Nanobody recognition of an archaeal plasmid stabilization protein

The target is a plasmid stabilization system protein from Archaeoglobaceae, possibly a single domain of it.

Target sequence: MNEVLLHKRVVKFLDKLDKRRKESILKVLKSLENFPLIRADIKKIGNRTYRMRTGDLRIIFDYIKDEDKIFVKLVDFRGKVYKKM

The binder is a nanobody with this starting sequence: QVQLQESGGGLVQAGGSLRLSCAASGNIDRGYSMGWYRQAPGKERELVASIGYLGLTNYADSVKGRFTISRDNAKNTVYLQMNSLKPEDTAVYYCAAADFVLISGRPPRPSDFDYWGQGTQVTVSS

Here is the predicted structure of the unmutated complex.
């Protein structure tokens, strides 16, 4: 199983949300423990960078295979991710 | 940059208690993963305790039931309450913090932390 790490900007994004939505998103992010063996809309967009889409969310993460790490870099609502990059 | 300053170390008799503090300054946000490591002479640095997002904690087996990690997010400070101290607890204790927040159940590794304090000596006499 992968270790899942959230960048501090993802934590800031989550802390602005109500409790129910925050918990729902955390479940999605925690599911990346099982990547690449998960069923989700995920595309590789760079050397080790992936984009996941689920509901109204877009999630950008790195997969560091040799360390069994998922590094979540950005979570945003659809159409807003490019402003953070 | 984040700067970490440990305090609260010292000399204590076996069976005694100490409370370590680690104040974080600079660009640090609530929800950071923070932890305590220790290093005795001739030994490798080992995890003592960590606290992460939503207050999830991890403890080394050797300190479970004796040590408690806690955090005051308003002060960006993490504490280590050390009770029932033993001579084997003698070490330099280091505070650590990460730009990333661990949400998995696996204990953090030293490579998961980006910032380290300079350490505070804890000495437990017989």
């Amino acid at each position: 199983m992968n270790e899942v790490l959230l960048h501090k900007r993802v934590v800031k994004f989550l802390d602005k949300l109500d409790k129910r939505r925050k918990e729902s998103i955390l479940k999605v992010l925690k599911s990346l423990e099982n990547f690449p063996l998960i069923r989700a809309d995920i595309k590789k967009i760079g050397n080790r960078t992936y984009r996941m889409r689920t509901g109204d969310l877009r999630i950008i993460f790195d997969y560091i295979k040799d360390e069994d790490k998922i590094f979540v870099k950005l979570v945003d609502f659809r159409g807003k991710v490019y402003k953070k990059m | 940059q984040v700067q970490l300053q440990e305090s609260g170390g010292g000399l204590v008799q076996a069976g005694g208690s100490l409370r370590l503090s680690c104040a974080a300054s600079g660009n640090i946000d609530r929800g950071y993963s923070m932890g305590w490591y220790r290093q005795a002479p001739g030994k490798e640095r080992e995890l003592v305790a960590s606290i992460g997002y939503l207050g999830l904690t991890n403890y080394a087996d050797s300190v479970k039931g004796r040590f408690t990690i806690s955090r005051d997010n308003a002060k960006n400070t993490v504490y280590l309450q050390m009770n029932s101290l033993k001579p084997e607890d003698t070490a330099v204790y280091y505070c650590a913090a990460a730009d990333f927040v661990l949400i998995s159940g696996r204990p953090p590794r030293p490579s998961d932390f980006d910032y380290w304090g300079q350490g505070t000596q804890v000495t437990v006499s017989s």

The site combines target strands, spanning Glu3 to Leu6 and residues around Phe71, with a helical surface that includes Lys8, Val11, Asp15, Leu26 and Lys30. Numbering runs sequentially along each chain, without an antibody scheme. Every structure here is computed, and every verdict on binding is a prediction drawn from the modeled interface. The starting design, which has no reliable placement on the target, is the first running best.

Trial 1. The binder's CDR3 loop takes three changes: aspartate 99 to leucine, arginine 106 to phenylalanine and serine 111 to tyrosine. In prediction, the variant looks like a worse binder than the running best and is dropped. Greasier side chains replace polar ones, but neither design settles into a dependable pose, so contacts cannot explain the decline.

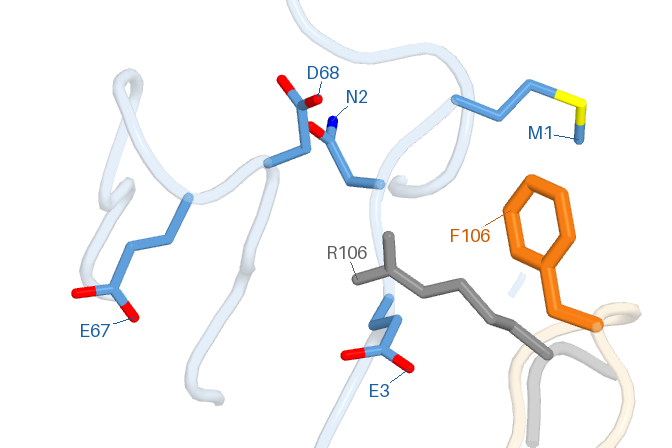
Binder arginine 106 to phenylalanine, with the old side chain gray, the new one orange, and target Met1, Asn2, Glu3, Glu67 and Asp68 blue. In every panel, a dashed line is a polar contact in that particular model; only those that persist from model to model count as bonds in the text.

Trial 2. With glycine 31 to aspartate in CDR1, plus isoleucine 103 to glutamate and glycine 105 to alanine in CDR3, predicted association seems to deteriorate. The set adds negative charge and removes two flexible glycines, but the pose remains too uncertain to single out a cause. It is discarded.

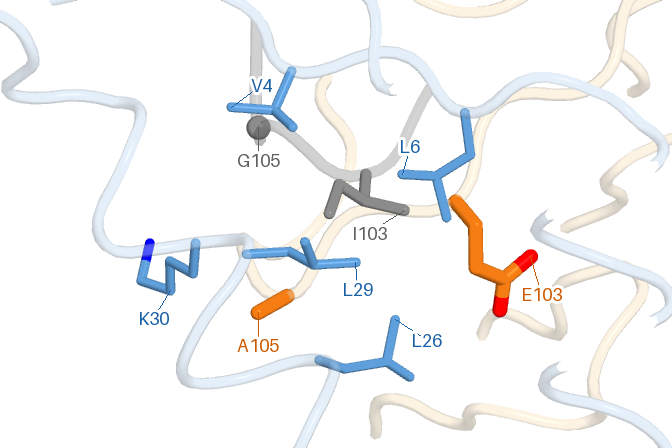
Binder isoleucine 103 to glutamate and glycine 105 to alanine, with target Val4, Leu6, Leu26, Leu29 and Lys30.

Trial 3. For serine 111 to aspartate, the computed effect on binding is essentially null. The extra charge in CDR3 leaves the binder without a clear placement, and the starting design stays.

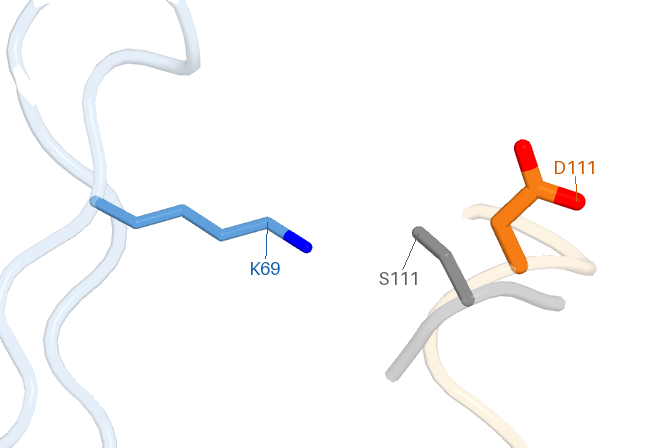
Binder serine 111 to aspartate, with target Lys69.

Trial 4. A variant combining tyrosine 32 to tryptophan, valine 101 to leucine and leucine 102 to valine is predicted to bind neither better nor worse than the running best. Resizing these CDR1 and CDR3 side chains yields no trustworthy interface, and none of the changes is kept.

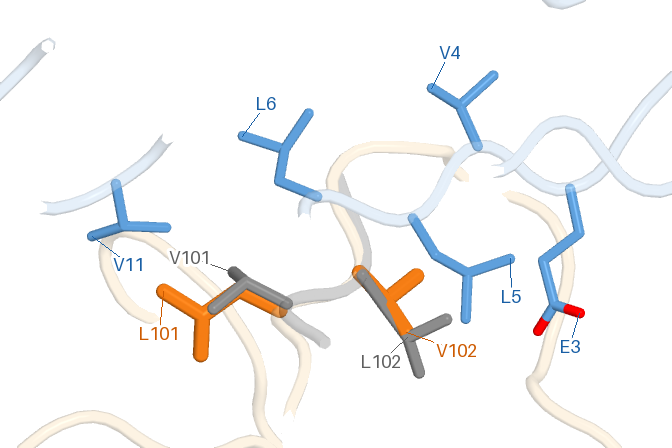
Binder valine 101 to leucine and leucine 102 to valine, with target Glu3 through Leu6 and Val11.

Trial 5. With leucine 102 to valine and aspartate 112 to arginine, modeled association seems to hold. Despite the charge reversal in CDR3, the pose is still unresolved, and the starting design remains.

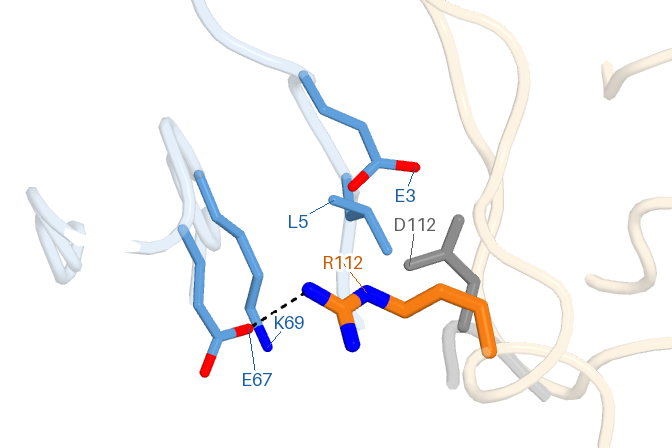
Binder aspartate 112 to arginine, with target Glu3, Leu5, Glu67 and Lys69.

Trial 6. Phenylalanine 100 to tryptophan, valine 101 to leucine and glycine 105 to serine, all in CDR3, have a strongly favorable predicted effect. A well-defined pose appears. Binder Trp100 lies against target Leu5, Leu6 and Phe71. Binder Leu101 touches target Leu6 and Val11 and forms a backbone-to-backbone hydrogen bond with Leu6, while binder Ser105 hydrogen-bonds to target Lys30 and Glu33. Larger nonpolar groups and an added hydroxyl plausibly anchor the loop along the target strand, though their shares cannot be separated. All three are carried forward.

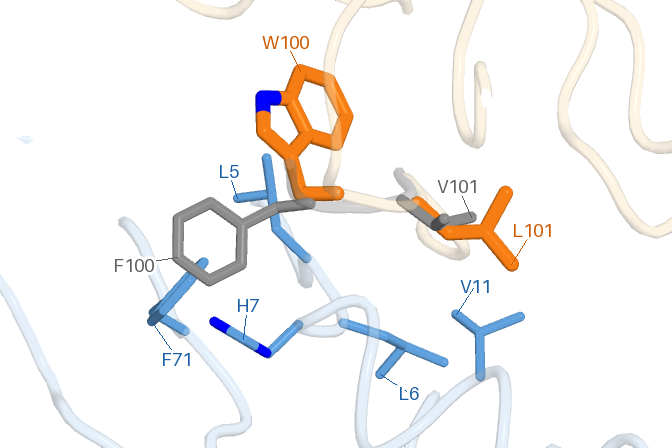
Binder phenylalanine 100 to tryptophan and valine 101 to leucine, with target Leu5, Leu6, His7, Val11 and Phe71.

Trial 7. The variant with tyrosine 53 to asparagine in CDR2, leucine 101 to valine and leucine 102 to valine looks like a far worse binder in the model. Binder Tyr53 rests on target Val11 and Asp15 and hydrogen-bonds to the latter, whereas asparagine only grazes them. Binder Val101 keeps the backbone bond but loses its packing against target Leu6, and binder Val102 no longer reaches target Glu3. Shortening all three side chains apparently thins the interface, and the set is dropped.

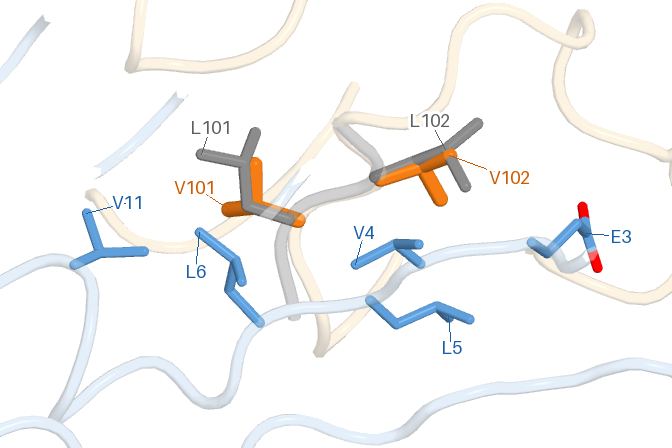
Binder leucines 101 and 102 to valine, with target Glu3 through Leu6 and Val11.

Trial 8. With leucine 54 to methionine in CDR2, predicted association deteriorates sharply. Binder Leu54 leans on target Leu26, but with methionine the complex loses its defined pose. An unbranched, flexible chain may fit this helical surface less securely, although one contact hardly explains so large an effect. Leucine stays.

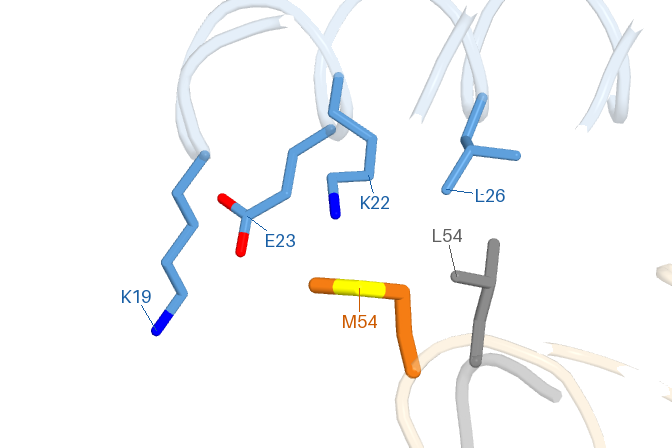
Binder leucine 54 to methionine, with target Lys19, Lys22, Glu23 and Leu26.

Trial 9. The computed effect of aspartate 29 to lysine in CDR1, tyrosine 53 to valine and isoleucine 103 to glutamate is strongly unfavorable, and no reliable pose survives. In the running best, binder Asp29 forms a salt bridge with target Lys12. Binder Ile103 pairs its backbone with target Val4 and nestles among Val4, Leu6, Leu26, Leu29 and Lys30. Likely liabilities include placing lysine near lysine, burying a carboxylate and losing the tyrosine's hydrogen bond. None of the changes is kept.

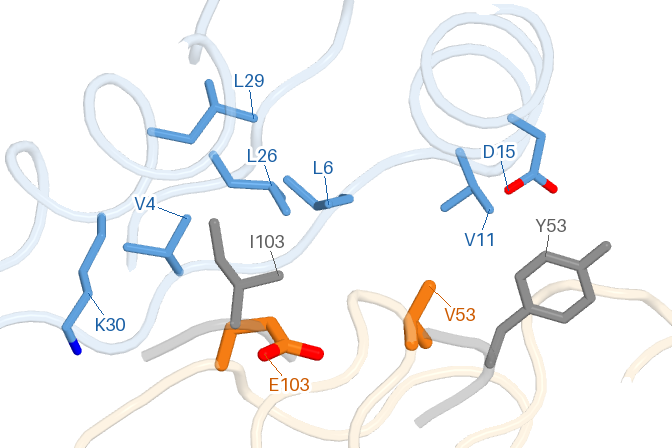
Binder isoleucine 103 to glutamate and tyrosine 53 to valine, with target Val4, Leu6, Val11, Asp15, Leu26, Leu29 and Lys30.

Trial 10. The leucine 102 to tryptophan variant is predicted to bind far worse than the running best. The leucine sits against target Glu3 and Leu5, while the indole only brushes Val4 and Leu5. Binder Asp29 and Tyr32 also lose their packing on the target helix, suggesting that the bulky ring shifts the whole binder. The change is dropped.

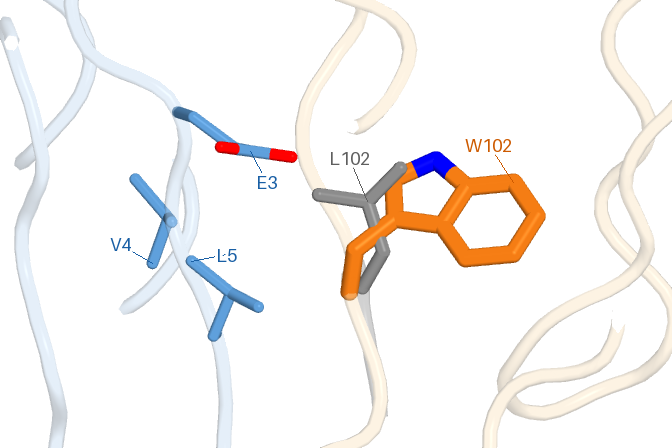
Binder leucine 102 to tryptophan, with target Glu3, Val4 and Leu5.

Trial 11. With leucine 54 to phenylalanine, modeled association seems to improve. Where leucine touches only target Leu26, the ring also reaches Val11, Leu14 and Lys22. A broad, rigid side chain appears to span this patch better than either leucine or methionine. Phe54 joins the running best.

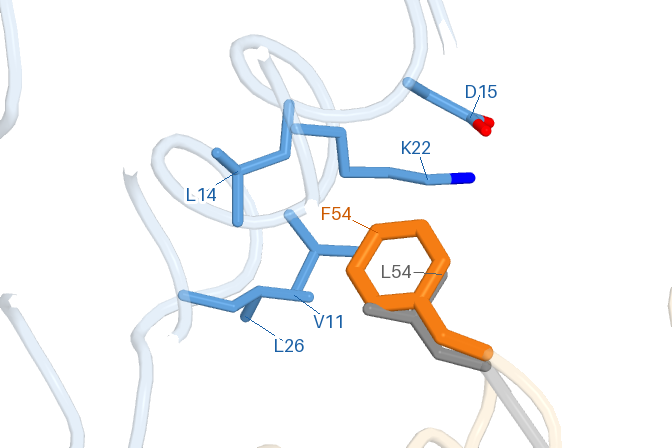
Binder leucine 54 to phenylalanine, with target Val11, Leu14, Asp15, Lys22 and Leu26.

Trial 12. Leucine 102 to tyrosine and isoleucine 103 to tryptophan together have a strongly unfavorable predicted effect. The original residues fit closely against the target strand, but the aromatic pair leaves no credible pose. Crowding that disrupts the backbone pairing is a reasonable inference, though either ring could be responsible. Both are discarded.

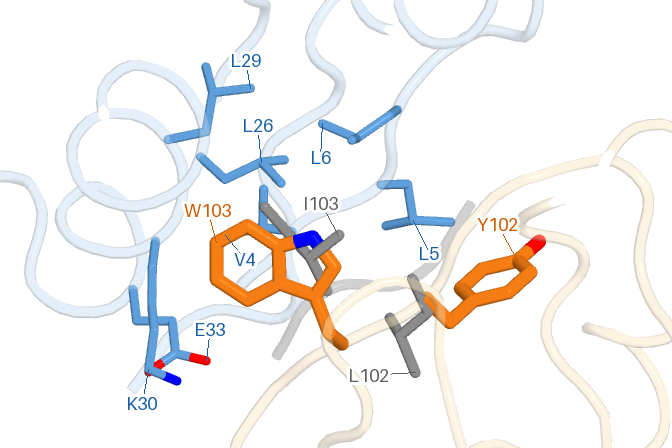
Binder isoleucine 103 to tryptophan and leucine 102 to tyrosine, with target Val4, Leu5, Leu6, Leu26, Leu29, Lys30 and Glu33.

Trial 13. The arginine 30 to tyrosine variant, altered in CDR1, looks neither better nor worse in prediction. Neither side chain makes lasting contact with the target. Elsewhere, binder Phe54 gains contact with target Asp15, while binder Leu102 and Ile103 lose target Glu3 and Leu26, respectively. Arginine is retained.

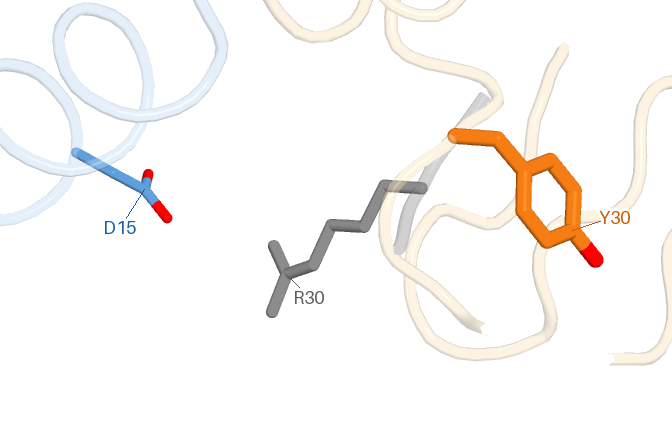
Binder arginine 30 to tyrosine, with target Asp15.

Trial 14. With tyrosine 32 to serine and tryptophan 100 to tyrosine, computed association falls steeply and the pose becomes uncertain. Binder Tyr32 covers target Lys8 and Val11, and binder Trp100 covers target Leu5, Leu6, His7 and Phe71. Both replacements offer less nonpolar surface, which probably undermines the fit, but the blame cannot be divided. Neither is kept.

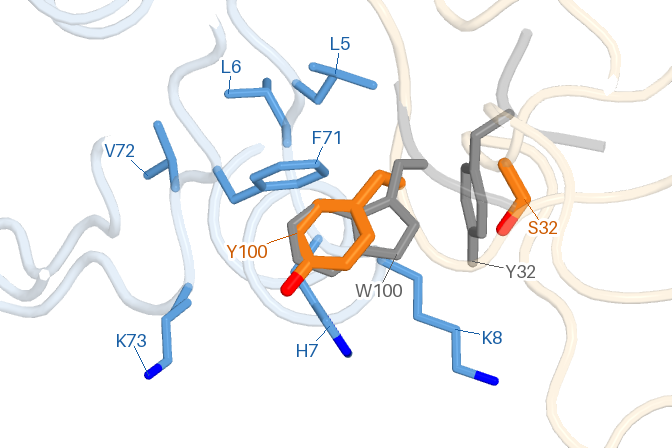
Binder tryptophan 100 to tyrosine and tyrosine 32 to serine, with target Leu5 through Lys8 and Phe71 through Lys73.

Trial 15. For aspartate 29 to leucine, tyrosine 53 to lysine and leucine 102 to valine, the predicted effect is again strongly unfavorable. Binder Leu29 gives up the salt bridge to target Lys12, and binder Val102 loses target Glu3. Binder Lys53 still touches target Val11 and forms a salt bridge with Asp15, but this new ion pair does not appear to rescue the set, which is dropped.

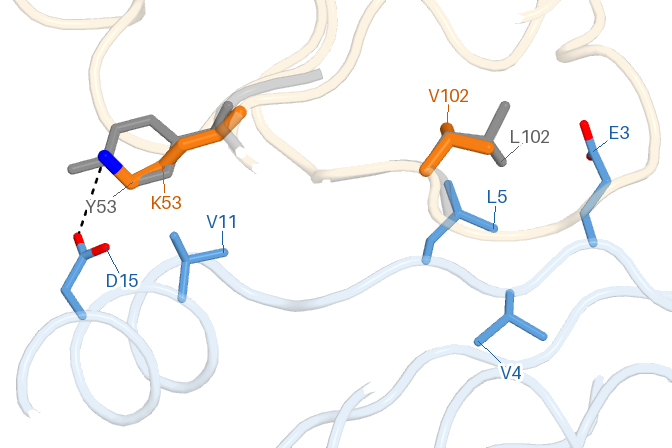
Binder tyrosine 53 to lysine and leucine 102 to valine, with target Glu3, Val4, Leu5, Val11 and Asp15.

Trial 16. The tyrosine 32 to histidine variant looks like a far worse binder in the model. Histidine keeps contact with target Lys8 but loses Val11. Other contacts rearrange: binder Asp99 gains a backbone bond to target Lys8, for example, while binder Ser105 loses its bond to target Lys30. The smaller, polar ring is probably a poor cover for the target valine. Tyrosine stays.

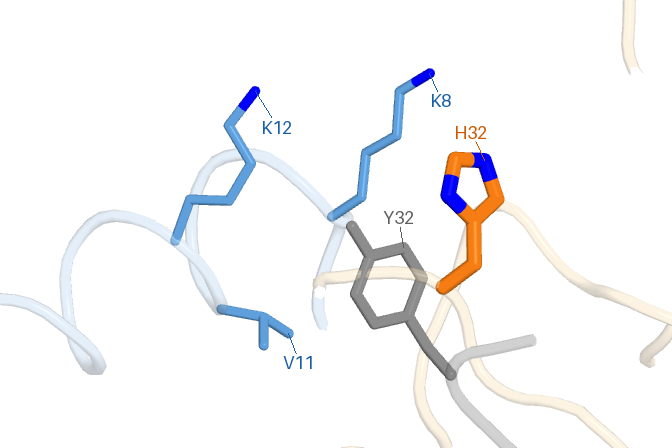
Binder tyrosine 32 to histidine, with target Lys8, Val11 and Lys12.

Trial 17. With tyrosine 32 to leucine and serine 111 to aspartate, predicted association improves. Binder Leu32 preserves contact with both target Lys8 and Val11, suggesting that nonpolar character matters more here than a ring. Binder Asp111, like the serine, only skims target Lys69, though its charge is complementary. Binder Phe54 gains target Asp15, and binder Arg109 loses a salt bridge to target Glu3. The contacts do not reveal which change helps, and both are carried forward.

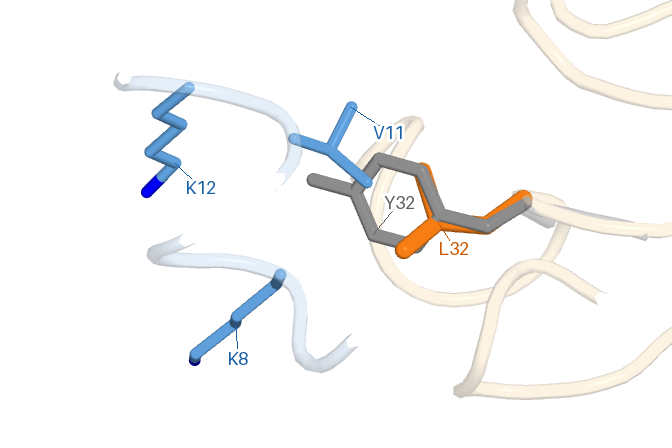
Binder tyrosine 32 to leucine, with target Lys8, Val11 and Lys12.

Trial 18. The computed effect of arginine 30 to serine is strongly unfavorable. Neither residue steadily touches the target, yet binder Leu32 loses target Lys8 and Val11, and binder Phe54 trades target Asp15 for Leu26. Since tyrosine is tolerated in trial 13, a large side chain here may support CDR1 indirectly. The change is dropped.

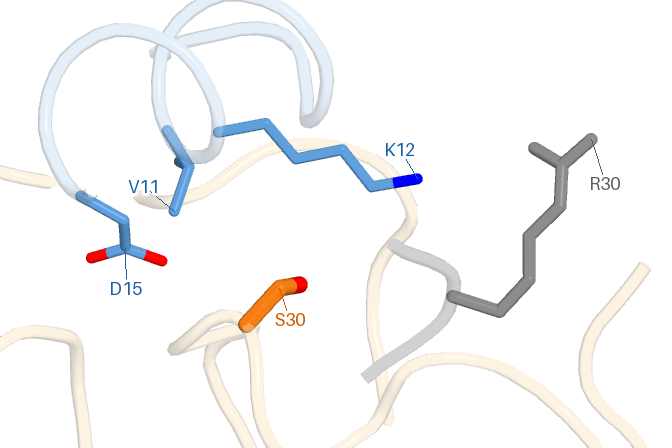
Binder arginine 30 to serine, with the old binder laid onto the new pose and target Val11, Lys12 and Asp15 drawn.

The best design is that of trial 17, carrying Leu32, Phe54, Trp100, Leu101, Ser105 and Asp111. Its modeled interface is well defined, and it is predicted to bind far better than the start.

Final sequence: QVQLQESGGGLVQAGGSLRLSCAASGNIDRGLSMGWYRQAPGKERELVASIGYFGLTNYADSVKGRFTISRDNAKNTVYLQMNSLKPEDTAVYYCAAADWLLISSRPPRPDDFDYWGQGTQVTVSS

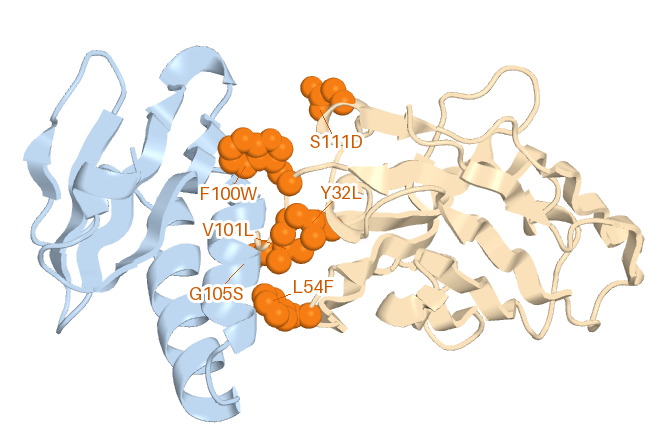
The whole final complex, with the target pale blue, the binder pale orange and side chains that differ from the start as orange spheres.

The predictions favor a binder whose CDR3 runs along the target strand, with residues 101 and 103 bonding through their backbones to target Leu6 and Val4. The preferred side chains are tryptophan at 100, against target Leu5 through His7 and Phe71, and branched aliphatics at 101 to 103, with Ile103 reaching into the helical surface. Binder Ser105 supplies hydrogen bonds to target Lys30 and Glu33.

Around target Val11, the models favor a nonpolar residue at binder position 32, phenylalanine at 54, and tyrosine at 53, which also bonds to target Asp15. At the rim, binder Asp29 pairs with target Lys8 and Lys12, and binder Asp112 with target Lys69, despite lying near the like charge of Glu3.

Single changes argue against tryptophan at binder position 102, methionine at 54, histidine at 32 and serine at 30. On the weaker evidence of combined changes, the predictions also discourage charge or bulk at 103, loss of the acid at 29, and smaller side chains at 53 and 100 to 102.